The target is a bacterial DUF3781 domain-containing protein, or possibly a single domain of it.

Target sequence: MNEALKVSITKGFKNTLLGFVRIRKNLDVTHFSDIETEAFIEEILLSTPLEDIETKGKNHYFRCVEKNAILTVNAHRLTIITAKTINNSLRTKKVT

Starting nanobody, numbered sequentially along the chain: EVQLAESGGGLVEPGGSLRLSCAASGRTFSDLGFGWGRQAPGKQRELVATIFPLGRTHYVDSVKGRFTISRDNAKNTVYLQMNSLKPEDTAVYYCNAWGRGLGGARYDSWGQGTQVTVSS

Predicted starting complex, target first:
Amino acid sequence: MNEALKVSITKGFKNTLLGFVRIRKNLDVTHFSDIETEAFIEEILLSTPLEDIETKGKNHYFRCVEKNAILTVNAHRLTIITAKTINNSLRTKKVT
Amino acid sequence: EVQLAESGGGLVEPGGSLRLSCAASGRTFSDLGFGWGRQAPGKQRELVATIFPLGRTHYVDSVKGRFTISRDNAKNTVYLQMNSLKPEDTAVYYCNAWGRGLGGARYDSWGQGTQVTVSS
Repeated sequence: MNEALKVSITKGFKNTLLGFVRIRKNLDVTHFSDIETEAFIEEILLSTPLEDIETKGKNHYFRCVEKNAILTVNAHRLTIITAKTINNSLRTKKVT
Repeated sequence: EVQLAESGGGLVEPGGSLRLSCAASGRTFSDLGFGWGRQAPGKQRELVATIFPLGRTHYVDSVKGRFTISRDNAKNTVYLQMNSLKPEDTAVYYCNAWGRGLGGARYDSWGQGTQVTVSS
């Protein structure tokens, strides 16, 4: 993992509209629009330090302490497979 | 979809400065991310500066502190301010735009390029 790959993933990740609904629910930002959801995902991916990105098997795990989120990205398809908070919902509610 | 027109390239001495412009048309500017890539002869194009829709920027280490990407939503224009230029910055510079296309598909578009030459 290097900065160029991180930026490439941030620009090129893919998801469906139903995937965005699931991501909003899991990150407790259900009031976000699709554009806001996309921008929030970009912020999480880009602000995750390289040392906090783990590549295991076919997946990249972005552990973003700053945004209280873990995003799992499939390395081949660049899809967001899972999203969850690192901590409880209090941090995600303050993001809105 | 999005048409990109770069300008501002030229010949400059080492240590000099240059400002590139990229006029974007055809789509709502504020929904897009933008970037600048460069390609030196015999090398692959590398993305050196990026600005995301909400304004966050990112730079590769070789230009960090010397280059600044910015956007003017009122003018539908993206800029690259290049300071402290070095001979290794010599390349064709391409404007990049990305975002969602019609129907929600993502797209990635590049301009035709502007030559920057840094030589004594």

All structures and binding outcomes described here are computed, and none comes from an experiment.

## Design 1: H58L

In CDR2 of the nanobody, H58 forms a hydrogen bond with the target's E3 and rests against E3, V7 and L46. The mutation H58L exchanges its polar ring for a branched hydrocarbon.

The design is predicted to bind more weakly, and the starting nanobody remains the parent sequence. No reliable pose emerges, so the contacts of L58 are unknown. Leucine could suit the nonpolar V7 and L46, but it cannot hydrogen bond to E3, which may account for the loss.

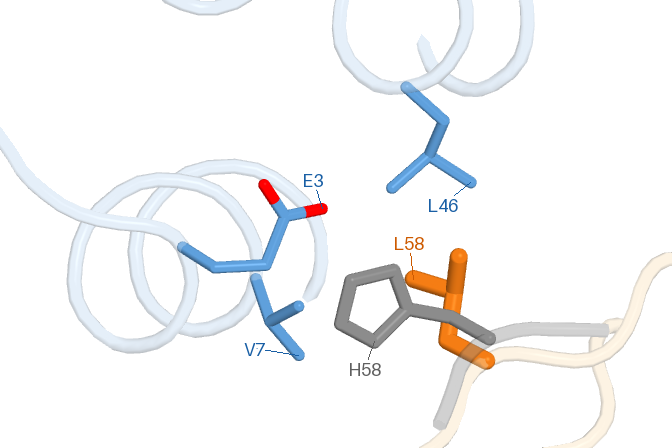
H58L beside target E3, V7 and L46, with the old side chain in gray, the new one in orange and target residues in blue. Only one of the repeated predictions is pictured each time, with dashes for its possible hydrogen bonds; the discussion ignores those that don't recur across predictions.

## Design 2: F52E

The ring of F52, also in CDR2, lies against T10, E42 and L46 of the target. F52E puts a carboxylate in its place.

Computed binding goes down sharply, and the mutation is dropped. The complex cannot be modelled with confidence. Glutamate probably costs the interface twice, by removing a broad nonpolar face from L46 and by bringing negative charge toward E42.

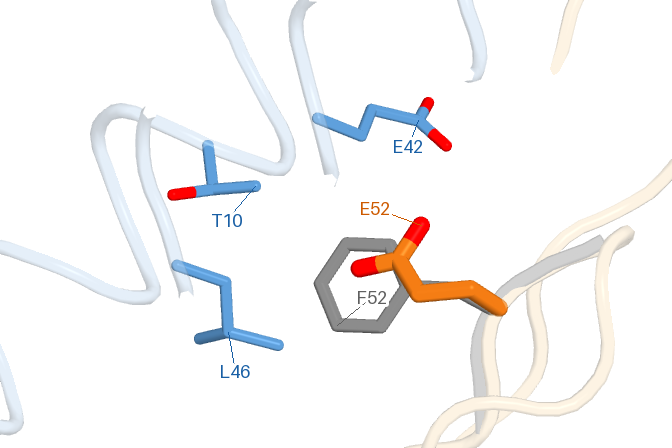
F52E laid onto the earlier design's pose, with target T10, E42 and L46.

## Design 3: L54F

L54 in CDR2 touches the small side chain of target A39. L54F keeps the position hydrophobic while making it larger and aromatic.

The modelled interaction is about as strong as before, so the parent sequence stays. F54 reaches target I35 as well as A39, but the pose shifts and the nanobody's R106 loses its salt bridge with target E38. The added packing and the lost ion pair may roughly cancel.

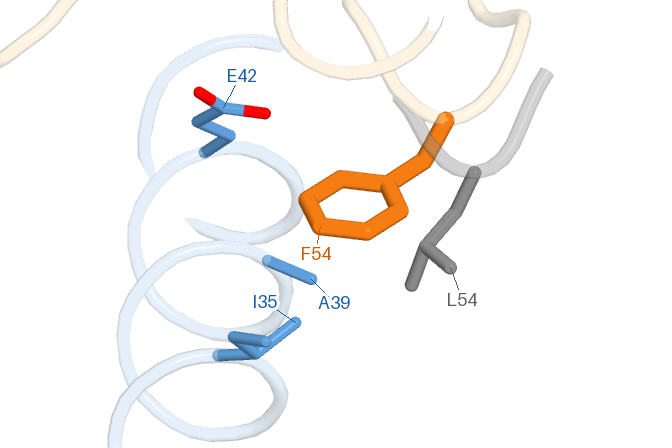
L54F with target I35, A39 and E42.

## Design 4: N96R

At the base of CDR3, N96 hydrogen bonds to target K11. N96R replaces this short, neutral amide with a long, positively charged side chain.

This design is predicted to bind much more weakly and is set aside. Its pose is too uncertain to interpret, but the chemistry suggests a cause. The ammonium group of lysine needs a hydrogen bond acceptor, whereas arginine offers donors, a like charge and extra bulk.

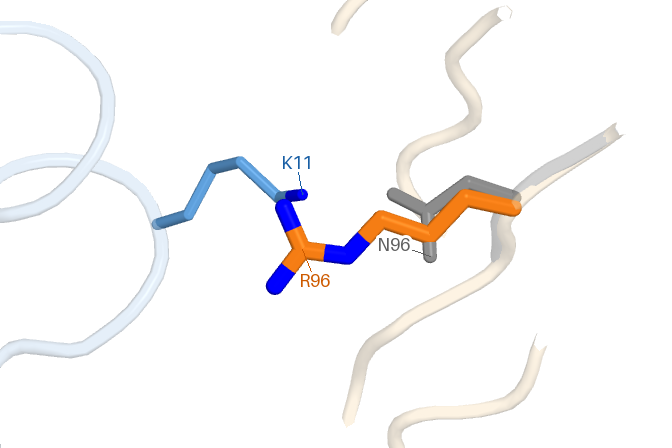
N96R laid onto the earlier design's pose, with target K11.

## Design 5: D31V

D31 in CDR1 only grazes target I35. D31V presents that isoleucine with a nonpolar neighbor in place of an acid.

Computed binding is essentially unchanged, and D31 is retained. V31 makes the same marginal contact with I35. Matching one hydrophobic side chain to another probably brings little when the two scarcely meet.

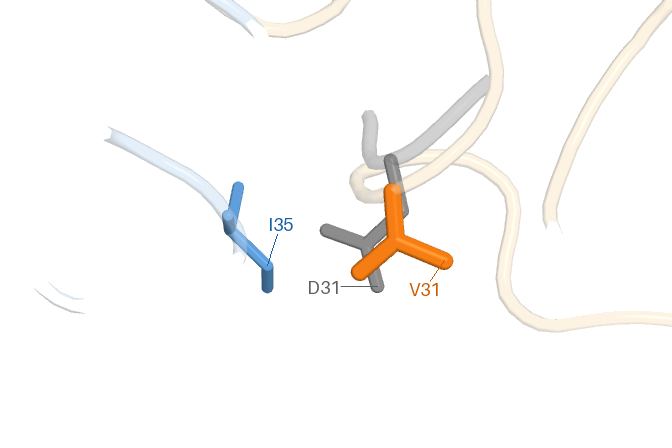
D31V with target I35.

## Design 6: R100W

R100 in CDR3 forms a salt bridge with target E38. R100W trades its charged guanidinium group for a large, neutral indole.

The modelled interaction gets weaker, and the parent sequence keeps its arginine. There is no dependable pose from which to read new contacts. Tryptophan cannot form an ion pair with E38, and its greater nonpolar surface apparently does not make up for that.

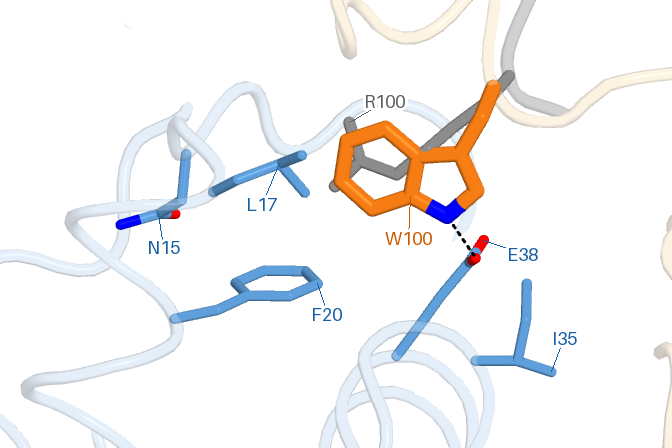
R100W with target N15, L17, F20, I35 and E38.

## Design 7: W98Q

The indole of W98 in CDR3 lies against target K11. W98Q substitutes a smaller, flexible, polar side chain.

Computed binding goes down, so the mutation is not kept. The placement of the nanobody becomes uncertain. An aromatic face can cover the hydrocarbon stem of a lysine and may also attract its charge, and glutamine is likely a poor substitute in that role.

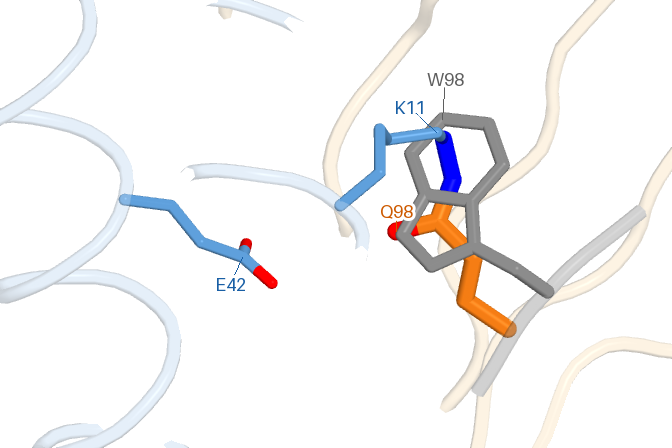
W98Q with target K11 and E42.

## Design 8: N96E

The parent sequence still has N96 hydrogen bonded to target K11. N96E places a negative charge at this CDR3 position.

Predicted binding holds level, and the parent sequence is unchanged. E96 forms a salt bridge with K11. The nanobody's R100 gains hydrogen bonds to the target backbone at T10 and K11 and a salt bridge with E42, while R106 loses its salt bridge with E38. The rearrangement brings no net benefit. Taken with N96R, it suggests that position 96 needs an acceptor for the lysine, either neutral or charged.

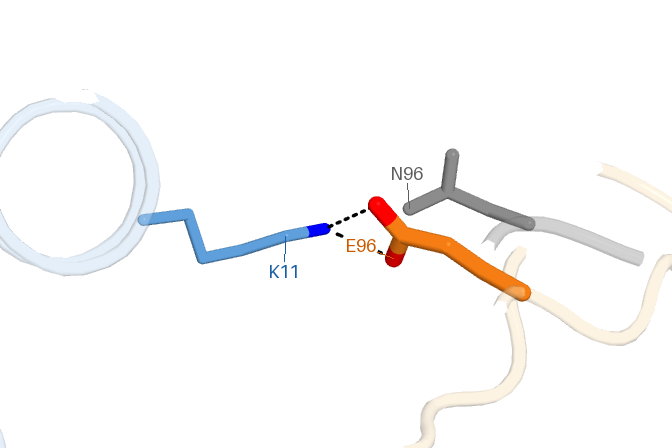
N96E with target K11.

## Design 9: T57V

T57 in CDR2 has no persistent contact with the target. T57V replaces its hydroxyl with a methyl group and preserves its branched shape.

The modelled interaction is neither stronger nor weaker to any clear degree, and threonine stays. V57 likewise makes no lasting contact, so the target probably has little opportunity to distinguish the two.

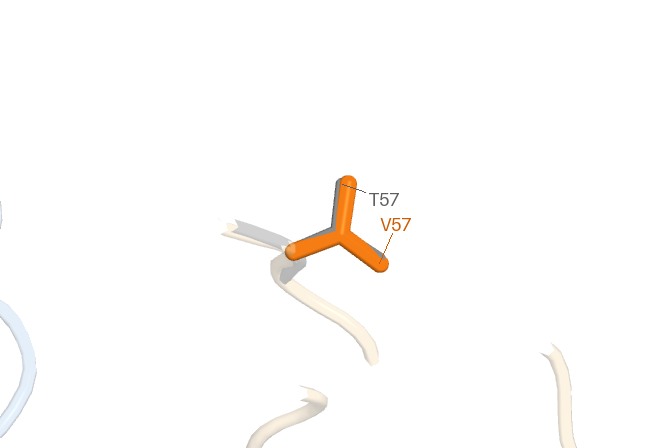
T57V with the old binder laid onto the new pose and no target residue close enough to be drawn.

## Design 10: R56G

R56 in CDR2 lies along target E43 and L46 and forms a salt bridge with E43. R56G removes the side chain altogether.

The design is predicted to bind more tightly and becomes the parent sequence. G56 only brushes E43. Elsewhere, the nanobody's L54 gains contact with target E36, and H58 loses contact with target V7. These changes do not readily explain the improvement. Glycine may let the loop settle more comfortably, and an exposed salt bridge can be worth little once the costs of shedding water and immobilizing a long side chain are paid.

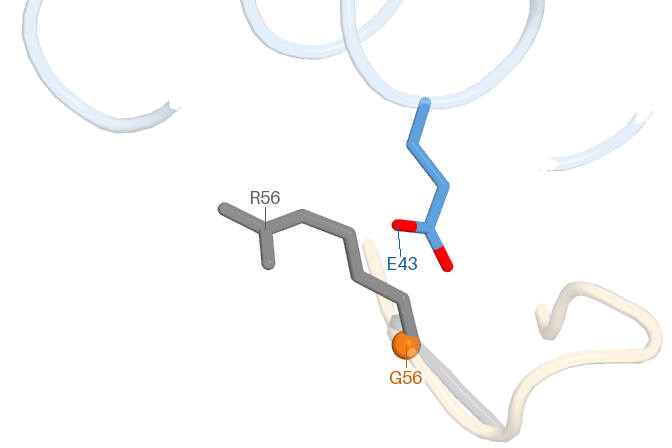
R56G with target E43, the old binder laid onto the new pose.

## Design 11: G33N

G33 in CDR1 makes no sustained contact with the target. G33N adds a short amide side chain to the parent sequence, which now carries R56G.

Computed binding goes up, and the mutation is carried forward. N33 hydrogen bonds to target E42. In CDR3, W98 now also touches target T10 and E42, and R106 gains a hydrogen bond to the backbone of target F13, while L54 in CDR2 loses contact with A39. The gain plausibly comes from giving the E42 carboxylate a donor, together with the closer fit of CDR3.

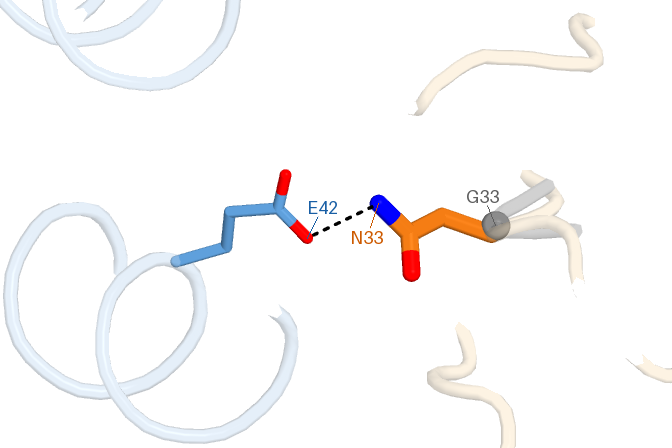
G33N with target E42.

## Design 12: L54E

In the current parent sequence, the nanobody's L54 rests against target E36. L54E makes this CDR2 position acidic.

Computed binding stays about where it was, and the mutation is not adopted. E54 sits close to the like charge of E36, yet no clear penalty follows. The position may be exposed enough for water to screen the repulsion, in contrast to position 52, where glutamate is predicted to be costly.

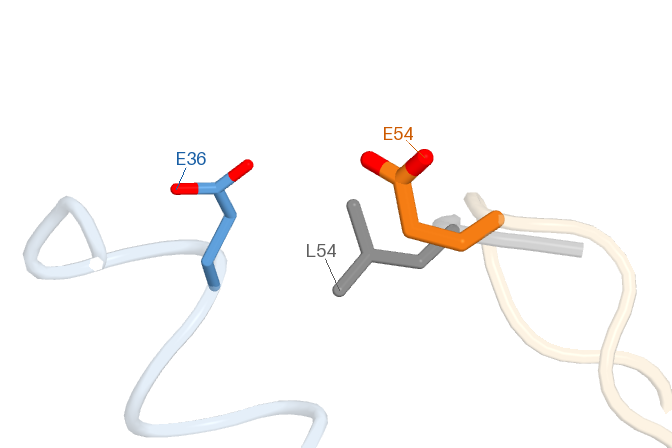
L54E with target E36.

## Design 13: L54Y

L54Y changes the same leucine, still in contact with target E36, to an aromatic residue with a hydroxyl group.

The design is predicted to bind about as tightly as the parent sequence, which keeps L54. Y54 touches both I35 and E36 of the target. Since phenylalanine, glutamate and tyrosine each leave the prediction little changed, position 54 appears to be a tolerant edge of the interface, where more contact need not mean more affinity.

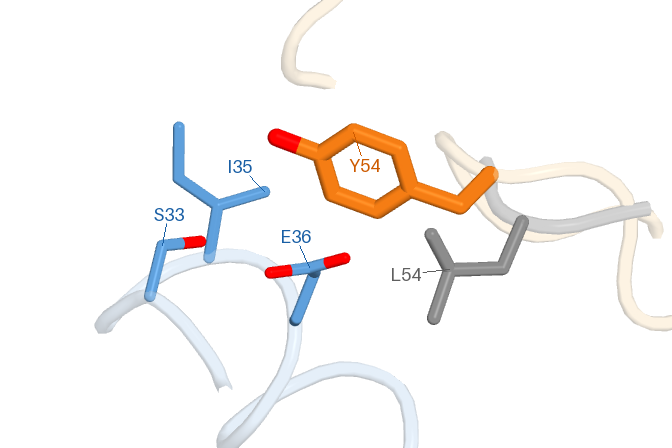
L54Y with target S33, I35 and E36.

## Design 14: N33T

N33 in CDR1 hydrogen bonds to target E42 through its amide. N33T offers a hydroxyl on a shorter, branched side chain.

The modelled interaction keeps roughly the same strength, and N33 is retained. T33 preserves the hydrogen bond to E42, although the nanobody's framework residue V60 loses its contact with target E3. What seems to matter at position 33 is a small donor within reach of the glutamate, a role either residue can fill.

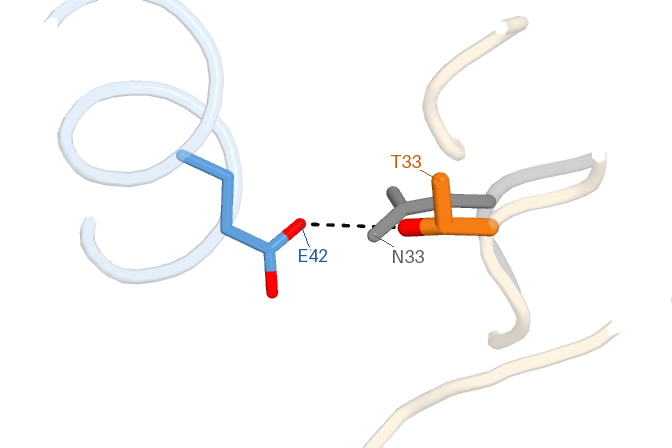
N33T with target E42.

## Design 15: W98N

W98 in CDR3 now lies against target T10, K11 and E42. W98N replaces its fused rings with a short amide.

Computed binding goes down steeply, and the mutation is rejected. N98 still touches K11 but reaches neither T10 nor E42. As with glutamine at this position, a polar amide probably cannot supply the flat, nonpolar surface that the lysine favors.

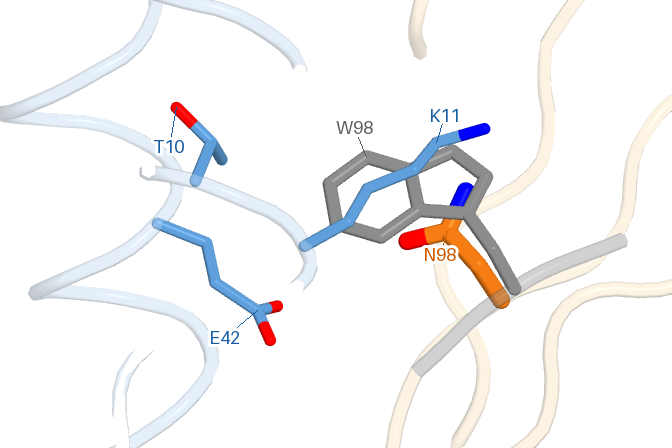
W98N with target T10, K11 and E42.

## Design 16: W98F

W98F starts from the same tryptophan, in contact with target T10, K11 and E42, and reduces it to a single aromatic ring.

The modelled interaction gets stronger, and this design becomes the parent sequence. F98 keeps only the contact with K11. The nanobody's R106 gains packing against target F13, while F52 loses contact with target E42. Both F98 and N98 touch K11 and give up T10 and E42, yet their outcomes are opposite, which points to the aromatic face as the important feature. The smaller ring may preserve that face while letting CDR3 sit better against the target.

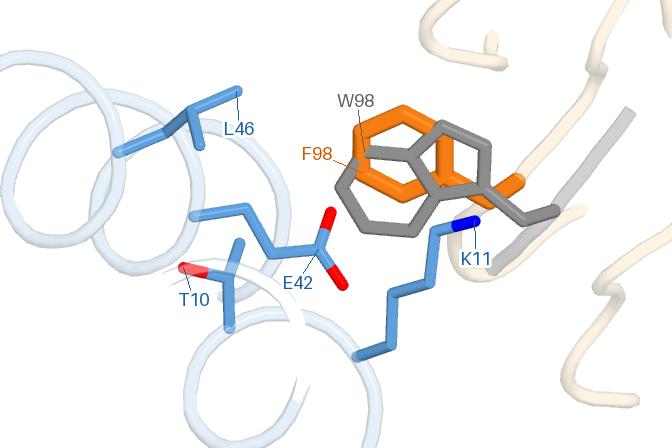
W98F with target T10, K11, E42 and L46.

## The resulting design and the target's preferences

The best design carries R56G, G33N and W98F. It is predicted to bind much more tightly than the starting nanobody, and its interface is modelled with confidence.

Final sequence: EVQLAESGGGLVEPGGSLRLSCAASGRTFSDLNFGWGRQAPGKQRELVATIFPLGGTHYVDSVKGRFTISRDNAKNTVYLQMNSLKPEDTAVYYCNAFGRGLGGARYDSWGQGTQVTVSS

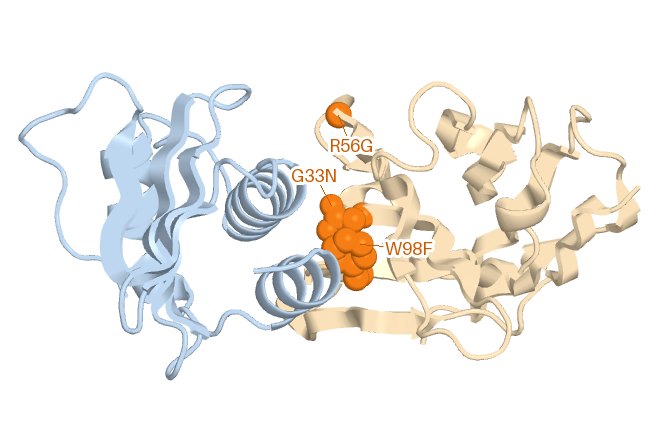
The whole final complex, with the target in pale blue, the binder in pale orange and the side chains that differ from the start as orange spheres.

The target presents a largely helical surface that combines a lysine, several glutamates and nonpolar patches. Around its K11, the predictions favor an acceptor at nanobody position 96 and an aromatic ring at 98, with phenylalanine ahead of tryptophan. The nanobody's D108 adds a salt bridge to the same lysine. Arginine at 96 and amides at 98 are best avoided.

For the acidic side, the predictions favor a small donor, asparagine or threonine, at position 33 facing target E42, and arginine over tryptophan at 100 facing E38. The nanobody's R106 also pairs with E38 and holds the target's loop at F13. Not every glutamate needs a positive partner, since glycine at 56 is preferred to an arginine paired with E43.

Target L46 is covered by the nanobody's T50, F52 and H58, with H58 also hydrogen bonding to its backbone in the final model. Here the predictions favor keeping the ring at 52 and the polar histidine at 58, and avoiding glutamate and leucine, respectively. Positions 31, 54 and 57 tolerate the substitutions tried but offer no clear gain in predicted binding.